# A nanobody against a Prevotella YbjN domain-containing protein

The nanobody covered a set of strands and neighbouring loops on a YbjN domain-containing protein from Prevotella. This surface combined aromatic and aliphatic side chains with lysines and several acidic residues.

Target sequence: MTNVDLMKEFLSSQGFKYEQDEDNDIFFKYQMRNFIFMGSDNDETFLRLVMPGVFDVTEDNRAGVLEATNAVSVSMKVVKATIVNDNVWLSAELLIDSTPVFDDIIPRVLDILLAAQQEFYKQIN

Starting nanobody: QVQLQESGGGLVQPGGSLRLSCAASGSRISSPFMGWYRQPPGKQREWVATILSPEIISYADSVKGRFAISRDNAKNTVYLQMNDLKPEDTAVYYCNAFNRDGASWGQGTQVTVSS

The two are predicted to dock like this:
């Protein structure tokens, strides 16, 4: 089974509805926040889960946003805070075993991403 | 990357209604996350509504019960039906989509609610 298949099984088992696009990315909401599970095109040892569009970036706030994204990336395990097309994204990227336990991994990663969003908001004031 | 174009804005009296449209074109036009944001005069852009599917819709508290988001996949269009409009709904309304390439935004359509 692919990681996308395992993710769909996990979401279904937890009663979460989701949508899949033509890139095999899985879109869902968790605790009223938007998440994308990125389909692995050519590496099933790699897992990527993101919170898109956490904060709008402008020329006026860019320096402060870069400071805040750096602070989050320094203080949080697993998480990258980056600017993507003038928005902040929070990403969790993991190398995983050939037999990953999604029931254990995914809830922990979701909670880490939610905590990182809270930390980002504290840093941006 | 998806290209988005809003339409349907205008001037309306309090208590009135407008229907906004967001037409998608270009690549990845079937992006699952689509929504509406608005920017009131002199304020930061704020979230209004998101649609993932007909069964997965969310609204900001300030618009619940008055606004309805919907999607016509055959036309690649997302709608925002705005009822019982109030002066505080005055803003530029933006459609957006999120996918693996990032966020895509339209140019916005002005909604003005005044007597």
């Amino acid at each position: 089974m692919t990681n996308v298949d395992l993710m769909k099984e996990f979401l279904s088992s937890q009663g979460f509805k989701y949508e899949q696009d033509e890139d095999n990315d899985i879109f869902f909401k968790y605790q009223m926040r938007n998440f994308i599970f990125m389909g692995s095109d050519n590496d099933e040892t790699f897992l990527r889960l993101v919170m898109p569009g956490v904060f709008d970036v402008t020329e006026d706030n860019r320096a402060g946003v870069l400071e805040a994204t750096n602070a989050v990336s320094v203080s949080m395990k697993v998480v990258k805070a980056t600017i993507v097309n003038d928005n902040v994204w929070l990403s969790a990227e993991l190398l995983i075993d050939s037999t990953p336990v999604f029931d254990d991994i995914i809830p922990r990663v979701l909670d880490i991403l939610l905590a990182a969003q809270q930390e980002f908001y504290k840093q941006i004031n | 990357q998806v290209q988005l174009q809003e339409s349907g804005g205008g001037l309306v009296q309090p208590g009135g209604s407008l229907r906004l449209s967001c037409a998608a074109s270009g690549s990845r036009i079937s992006s699952p996350f689509m929504g509406w944001y608005r920017q009131p005069p002199g304020k930061q852009r704020e979230w209004v509504a998101t649609i993932l599917s007909p069964e997965i819709i969310s609204y900001a508290d300030s618009v619940k019960g008055r606004f309805a988001i919907s999607r016509d996949n055959a036309k690649n269009t997302v709608y925002l039906q705005m009822n019982d409009l109030k002066p505080e709904d005055t803003a530029v309304y933006y459609c957006n989509a999120f996918n693996r390439d990032g966020a895509s935004w339209g140019q916005g359509t002005q909604v003005t609610v005044s007597s």

Residues are numbered sequentially along each chain, not by an antibody scheme. All structures and effects on binding were computed, and none was measured.

Round 1. N99Y produced a large predicted loss. In the starting design, this CDR3 asparagine only grazed target F27, I36 and W89, and with tyrosine the nanobody could not be placed reliably. There may have been too little room for a ring.

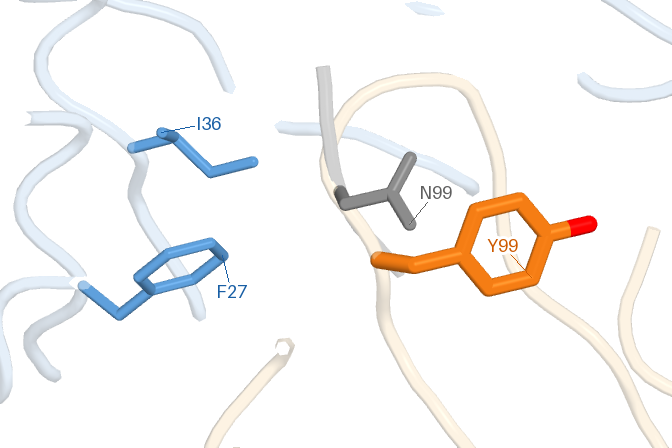
N99Y near target F27 and I36, with the old side chain gray, the new one orange and target residues blue. These views use one predicted model apiece and draw its polar contacts as dashes; the description keeps to bonds found in a majority of the models.

Round 2. With F33L+F98L+R100Q, the modelled interface deteriorated sharply. CDR1 F33 had rested against target F27, F28, N34, F35 and I36. In CDR3, F98 had met target P52 and G53, while R100 formed salt bridges with target D23 and D25. No dependable complex emerged, and the loss of either ring or of the charge could have been responsible.

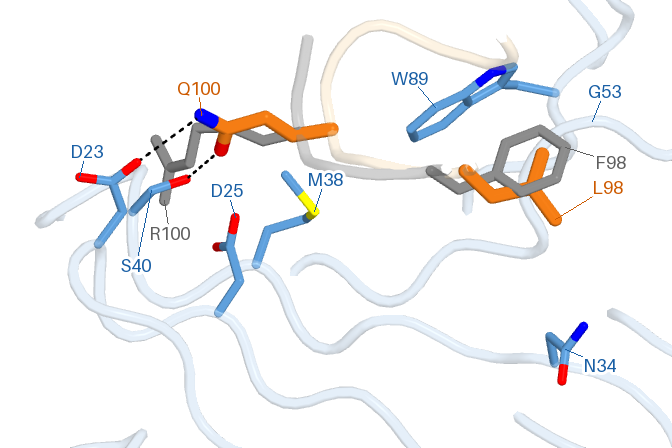
R100Q and F98L with target D23, D25, M38 and G53.

Round 3. S31A+S58D+D101Y gave a better predicted binder and became the parent sequence. At CDR2 position 58, a hydrogen bond to target K29 became a salt bridge, a plausible but unisolated source of the gain. Binder position 31 still made no consistent contact. Y101 kept the hydrogen bond to target N85, which used the binder's backbone, while R100 lost its salt bridge to target D23.

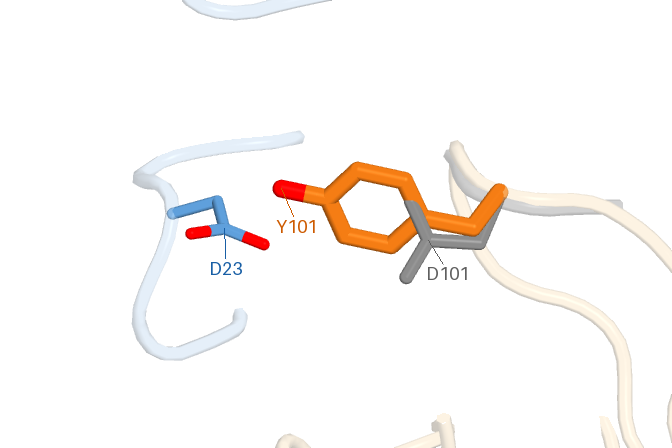
D101Y with target D23.

Round 4. F33Y+D58W weakened the modelled interaction. The tyrosine added a hydrogen bond to target N34, and the tryptophan lay against target K29 and M32 in place of the salt bridge. Binder E55 also lost its pairing with target K17, so the new contacts may not have repaid the lost charge pairs.

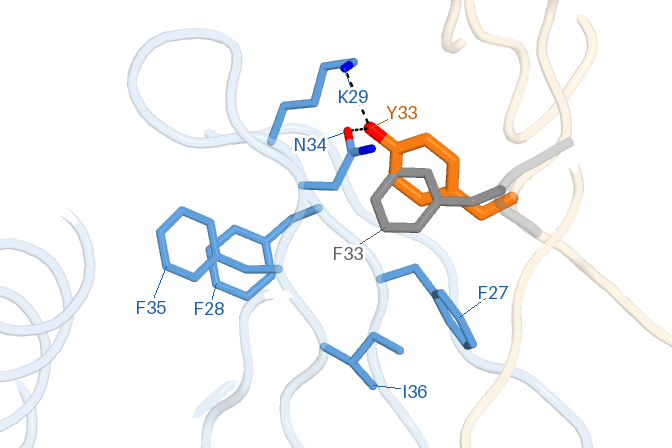
F33Y among target F27, F28, K29, N34, F35 and I36.

Round 5. I56V brought a predicted gain and was carried forward. Shorter by one carbon, this CDR2 side chain still touched target K17 and K29. Binder F33 gained contact with target K29, while S53 lost its packing against target E19. The trim may have let the neighbouring residues settle better.

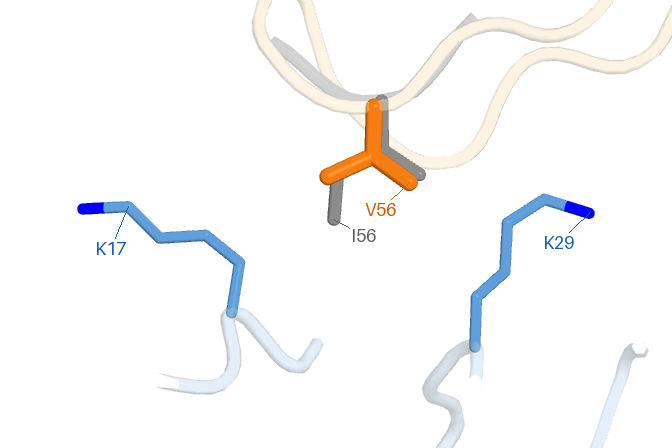
I56V beside target K17 and K29.

Round 6. G102Y was inferior to the parent sequence by the score. The CDR3 glycine had skirted target V84, N85 and W89, and the added ring found no firm contact. Framework Y37 and W47 gained contacts, but binder P32 left target E19 and D21, suggesting that the bulk disturbed the fit elsewhere.

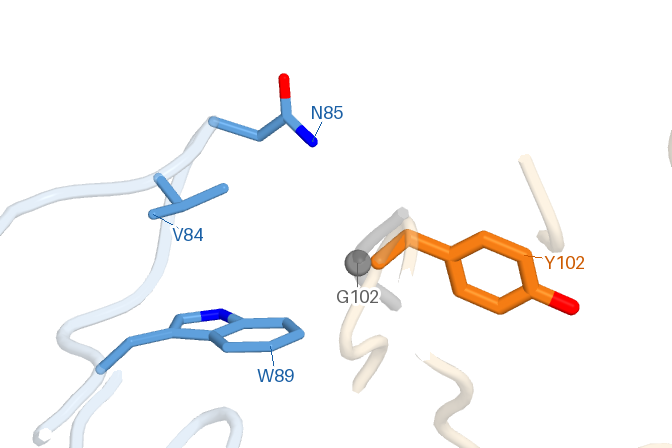
G102Y near target V84, N85 and W89.

Round 7. P32K+L52W+D58E+Y101N made a far poorer predicted binder. Binder P32 and L52 had both leaned on target E19 and F27, and D58 had paired with target K29. Enlarging all three may have crowded the strands, although the model was too uncertain to show new contacts.

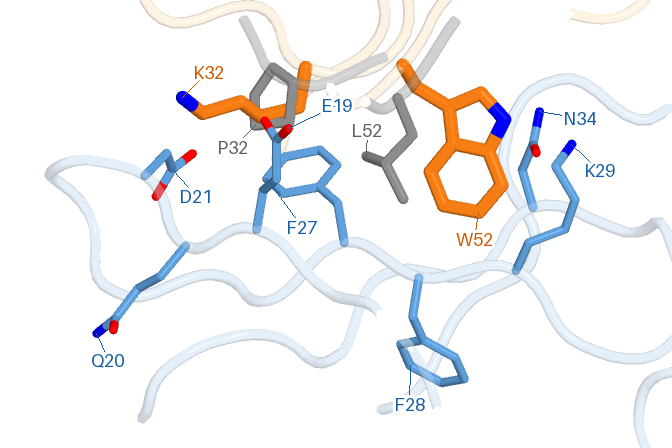
L52W and P32K with target E19, D21, F27 and F28.

Round 8. After R28S+S53I+V56I+G102D, the modelled interaction was much weaker. The edits removed the CDR1 arginine that paired with target D23, put a hydrophobic group near target E19, reversed round 5 and introduced a charge near target W89. Without a credible binding geometry, their effects could not be told apart.

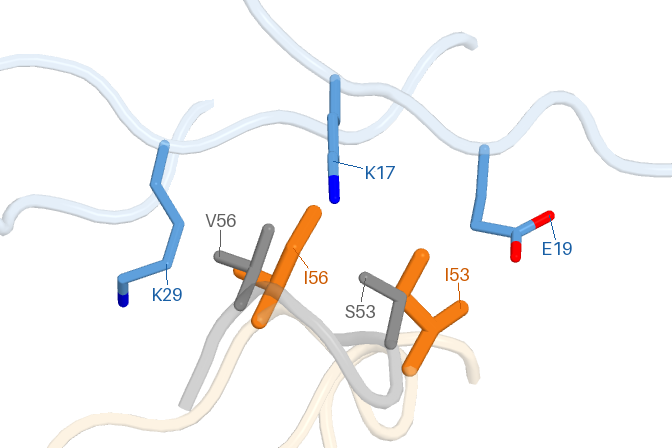
V56I and S53I with target K17, E19 and K29.

Round 9. F98T+R100K improved the modelled interface, and both edits were kept. The nanobody shifted, and the lysine formed salt bridges with target D21, D23 and D25, where the parent's arginine had bridged only to D25. Fuller engagement of this acidic cluster may explain the gain, though the edits were not tested separately. The threonine retained target P52 but not G53, binder W47 and D58 reached target M32, and R28 lost its bridge to target D23.

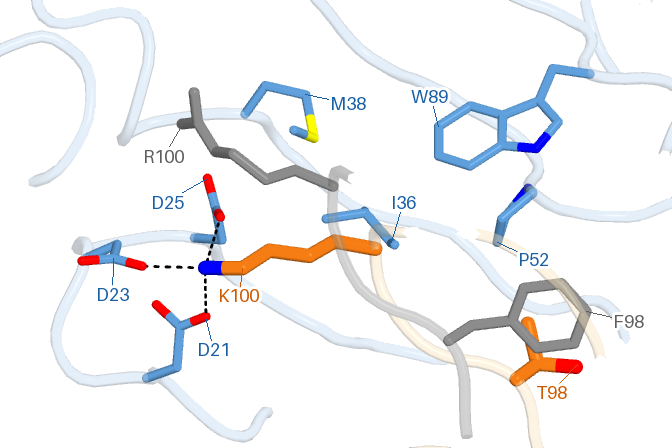
R100K and F98T with target D21, D23, D25 and P52.

Round 10. P32Y+G102L led to a predicted loss. The CDR1 proline had sat against target F27, whereas the tyrosine found no lasting partner, and the leucine only brushed target W89. Binder D58 also lost its salt bridge to target K29. New hydrogen bonds from binder T50 and S53 apparently did not compensate.

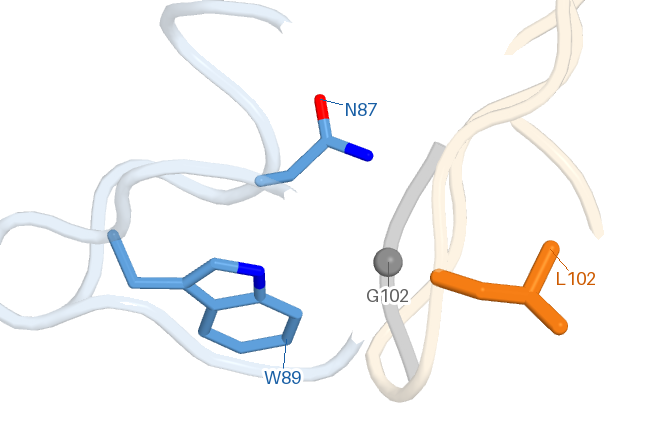
G102L near target N87 and W89.

Round 11. P32M+L52V+N99S+A103V was superior by the score and became the parent sequence. Binder V52 kept target E19 but released F27 and F28, while binder M32 and S99 made only glancing contacts. In CDR3, V103 packed against target N87, replacing a backbone hydrogen bond. Binder A31 now reached target D21 and F27, and F33 exchanged target F28 for F35. This repacking may have outweighed the loss of the salt bridge from D58 to target K29, but no single edit could be credited.

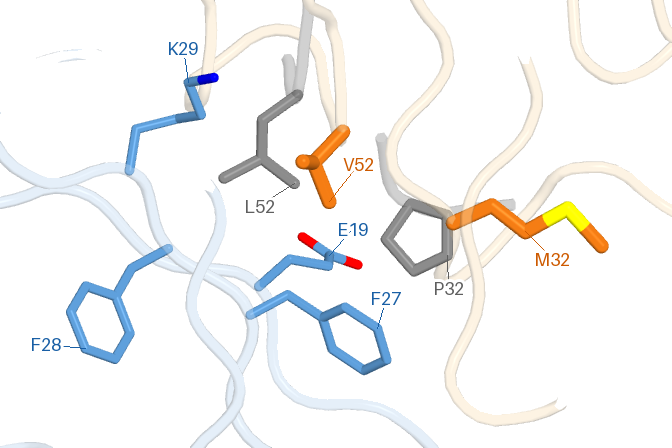
L52V and P32M with target E19, F27, F28 and K29.

Round 12. F33I+Y59A+S99G caused a steep predicted loss. Binder F33 had nestled among target F27, K29, N34, F35, I36 and P52, whereas Y59 and S99 hardly met the target. The missing ring was therefore the likeliest cause, although the variant gave no trustworthy complex to inspect.

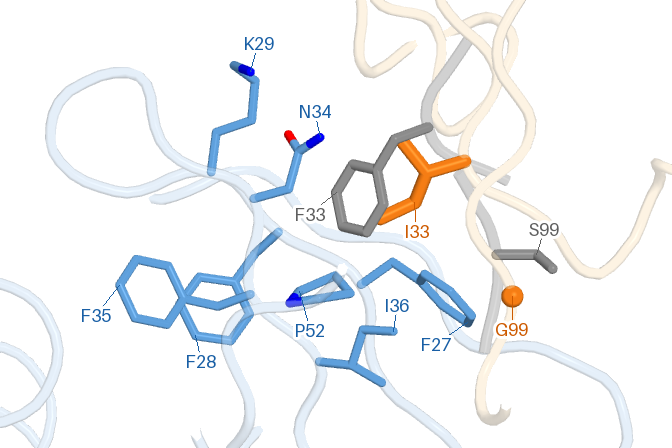
F33I and S99G with target F27, N34, F35, I36 and P52.

Round 13. T50I alone made the modelled interaction much weaker. The CDR2 threonine had both touched target K29 and hydrogen-bonded to it. Isoleucine preserved only the packing, and binder F33 lost contact with the same lysine. The site probably needed the hydroxyl, the smaller size, or both.

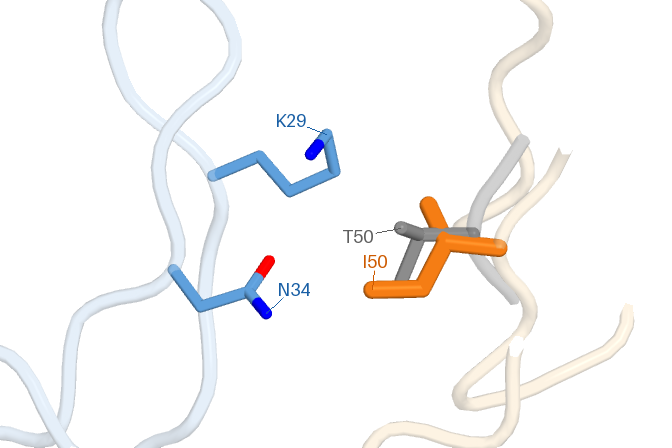
T50I beside target K29 and N34.

Round 14. D58R+Y101N was far inferior by the score. The arginine stayed against target K29 but lost target M32, and binder F33 parted from target K29 and P52. Since N101 preserved the backbone bond to target N85, repulsion between arginine and lysine seemed the more likely explanation.

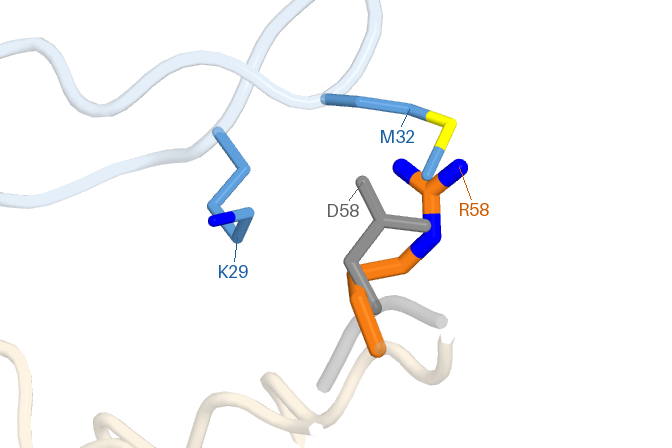
D58R beside target K29 and M32.

Round 15. E55D+Y101W left predicted binding essentially unchanged and was not adopted. Either acid at CDR2 position 55 made only slight contact with target K17. The tryptophan maintained the backbone bond to target N85, which did not depend on a particular side chain.

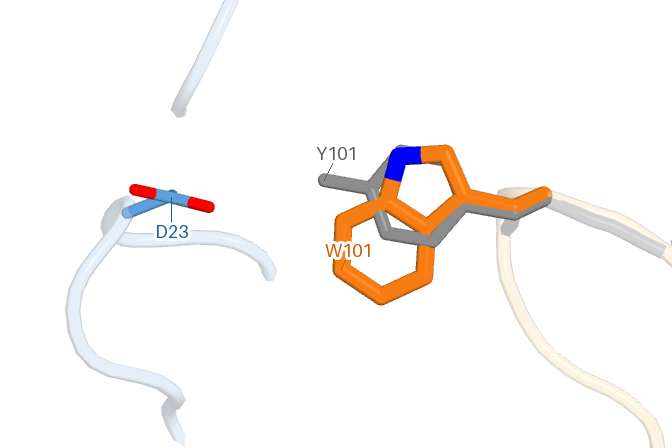
Y101W with target D23.

Round 16. A31S+S53N came out about level by the score, so the parent sequence stood. Both new side chains hydrogen-bonded to target E19, and S31 kept target F27 while losing D21. Such bonds may only have repaid the cost of displacing water from the glutamate.

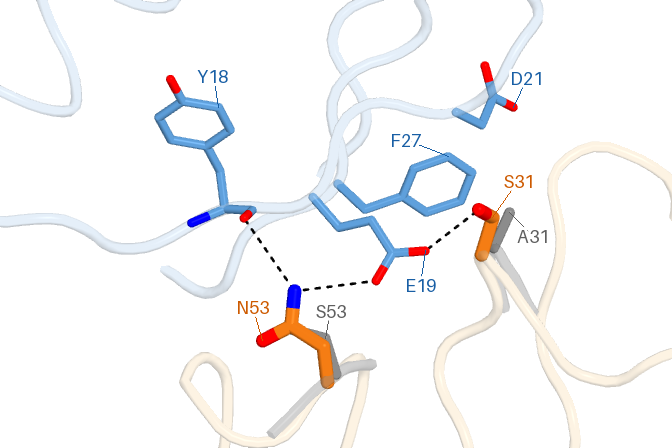
A31S and S53N with target Y18, E19, D21 and F27.

Round 17. Under T50I+V56I, the modelled interface deteriorated greatly. I56 added target K29 to the valine's contacts with target K17 and Y18, but binder position 50 again lost its hydrogen bond. Framework W105 also lost its bond to target D56. Round 13 suggested that T50I could account for the result.

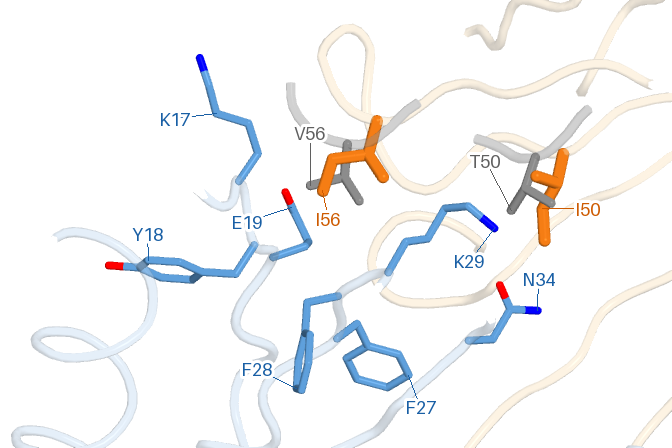
V56I and T50I with target K17, Y18, E19 and K29.

Round 18. F33Y+S53F+Y59D+S99D yielded a much poorer predicted binder. The edits enlarged the closely surrounded binder F33, put a ring beside target E19, and placed acids near the nonpolar target residues M32, P52 and W89. Crowding or charge burial was plausible, but no reliable arrangement was found.

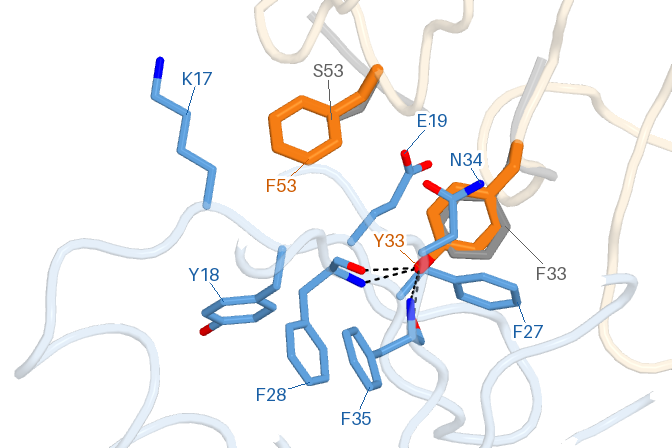
F33Y and S53F with target E19, F27, N34 and F35.

Round 19. F33S resulted in a large predicted loss. Serine was too small to span the patch around target F27, F35, I36 and P52, and the nanobody had no well-defined placement. This single edit gave the clearest evidence that the ring anchored the modelled complex.

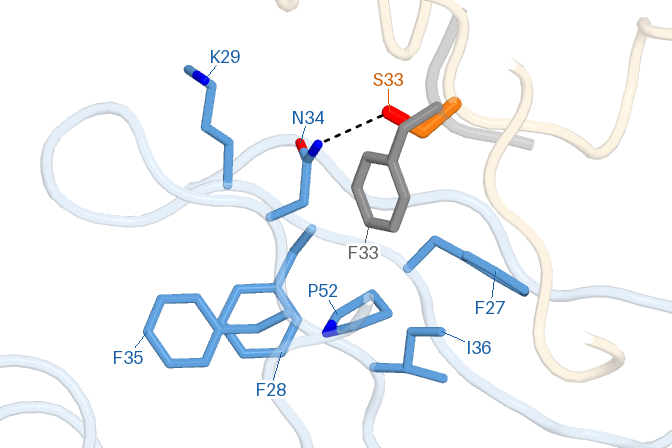
F33S among target F27, K29, N34, F35, I36 and P52.

The best design was the parent sequence from round 11, a far better predicted binder than the start. It carried S31A+P32M+L52V+I56V+S58D+F98T+N99S+R100K+D101Y+A103V, and its interface was modelled with confidence.

Final nanobody: QVQLQESGGGLVQPGGSLRLSCAASGSRISAMFMGWYRQPPGKQREWVATIVSPEVIDYADSVKGRFAISRDNAKNTVYLQMNDLKPEDTAVYYCNATSKYGVSWGQGTQVTVSS

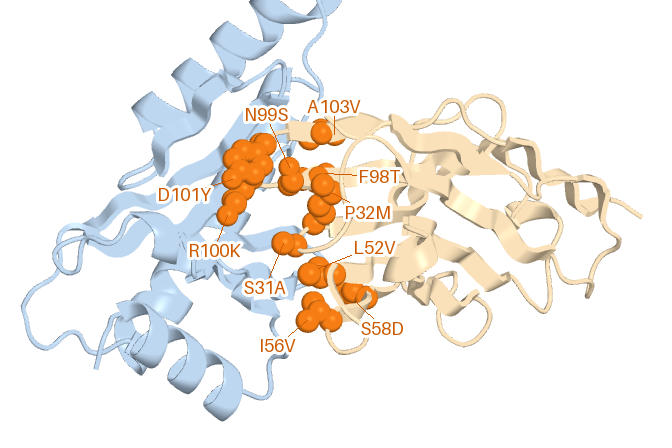
The final complex, with the target pale blue, the binder pale orange and side chains that differ from the start as orange spheres.

The predictions favored phenylalanine at binder position 33 for the largely hydrophobic patch around target F27, threonine at 50 to hydrogen-bond with target K29, and valine over isoleucine at 56. Combined edits gave less direct support for lysine at 100 against target D21, D23 and D25, aspartate at 58 beside target K29, and compact side chains at binder positions 52, 98, 99 and 103. Binder positions 31, 53, 55 and 101 tolerated conservative changes, though extra hydrogen bonds to target E19 brought no predicted gain. The predictions disfavored removing the ring at binder position 33, isoleucine at 50, bulk at 99 or 102 and, less certainly, a large or positive side chain at 58.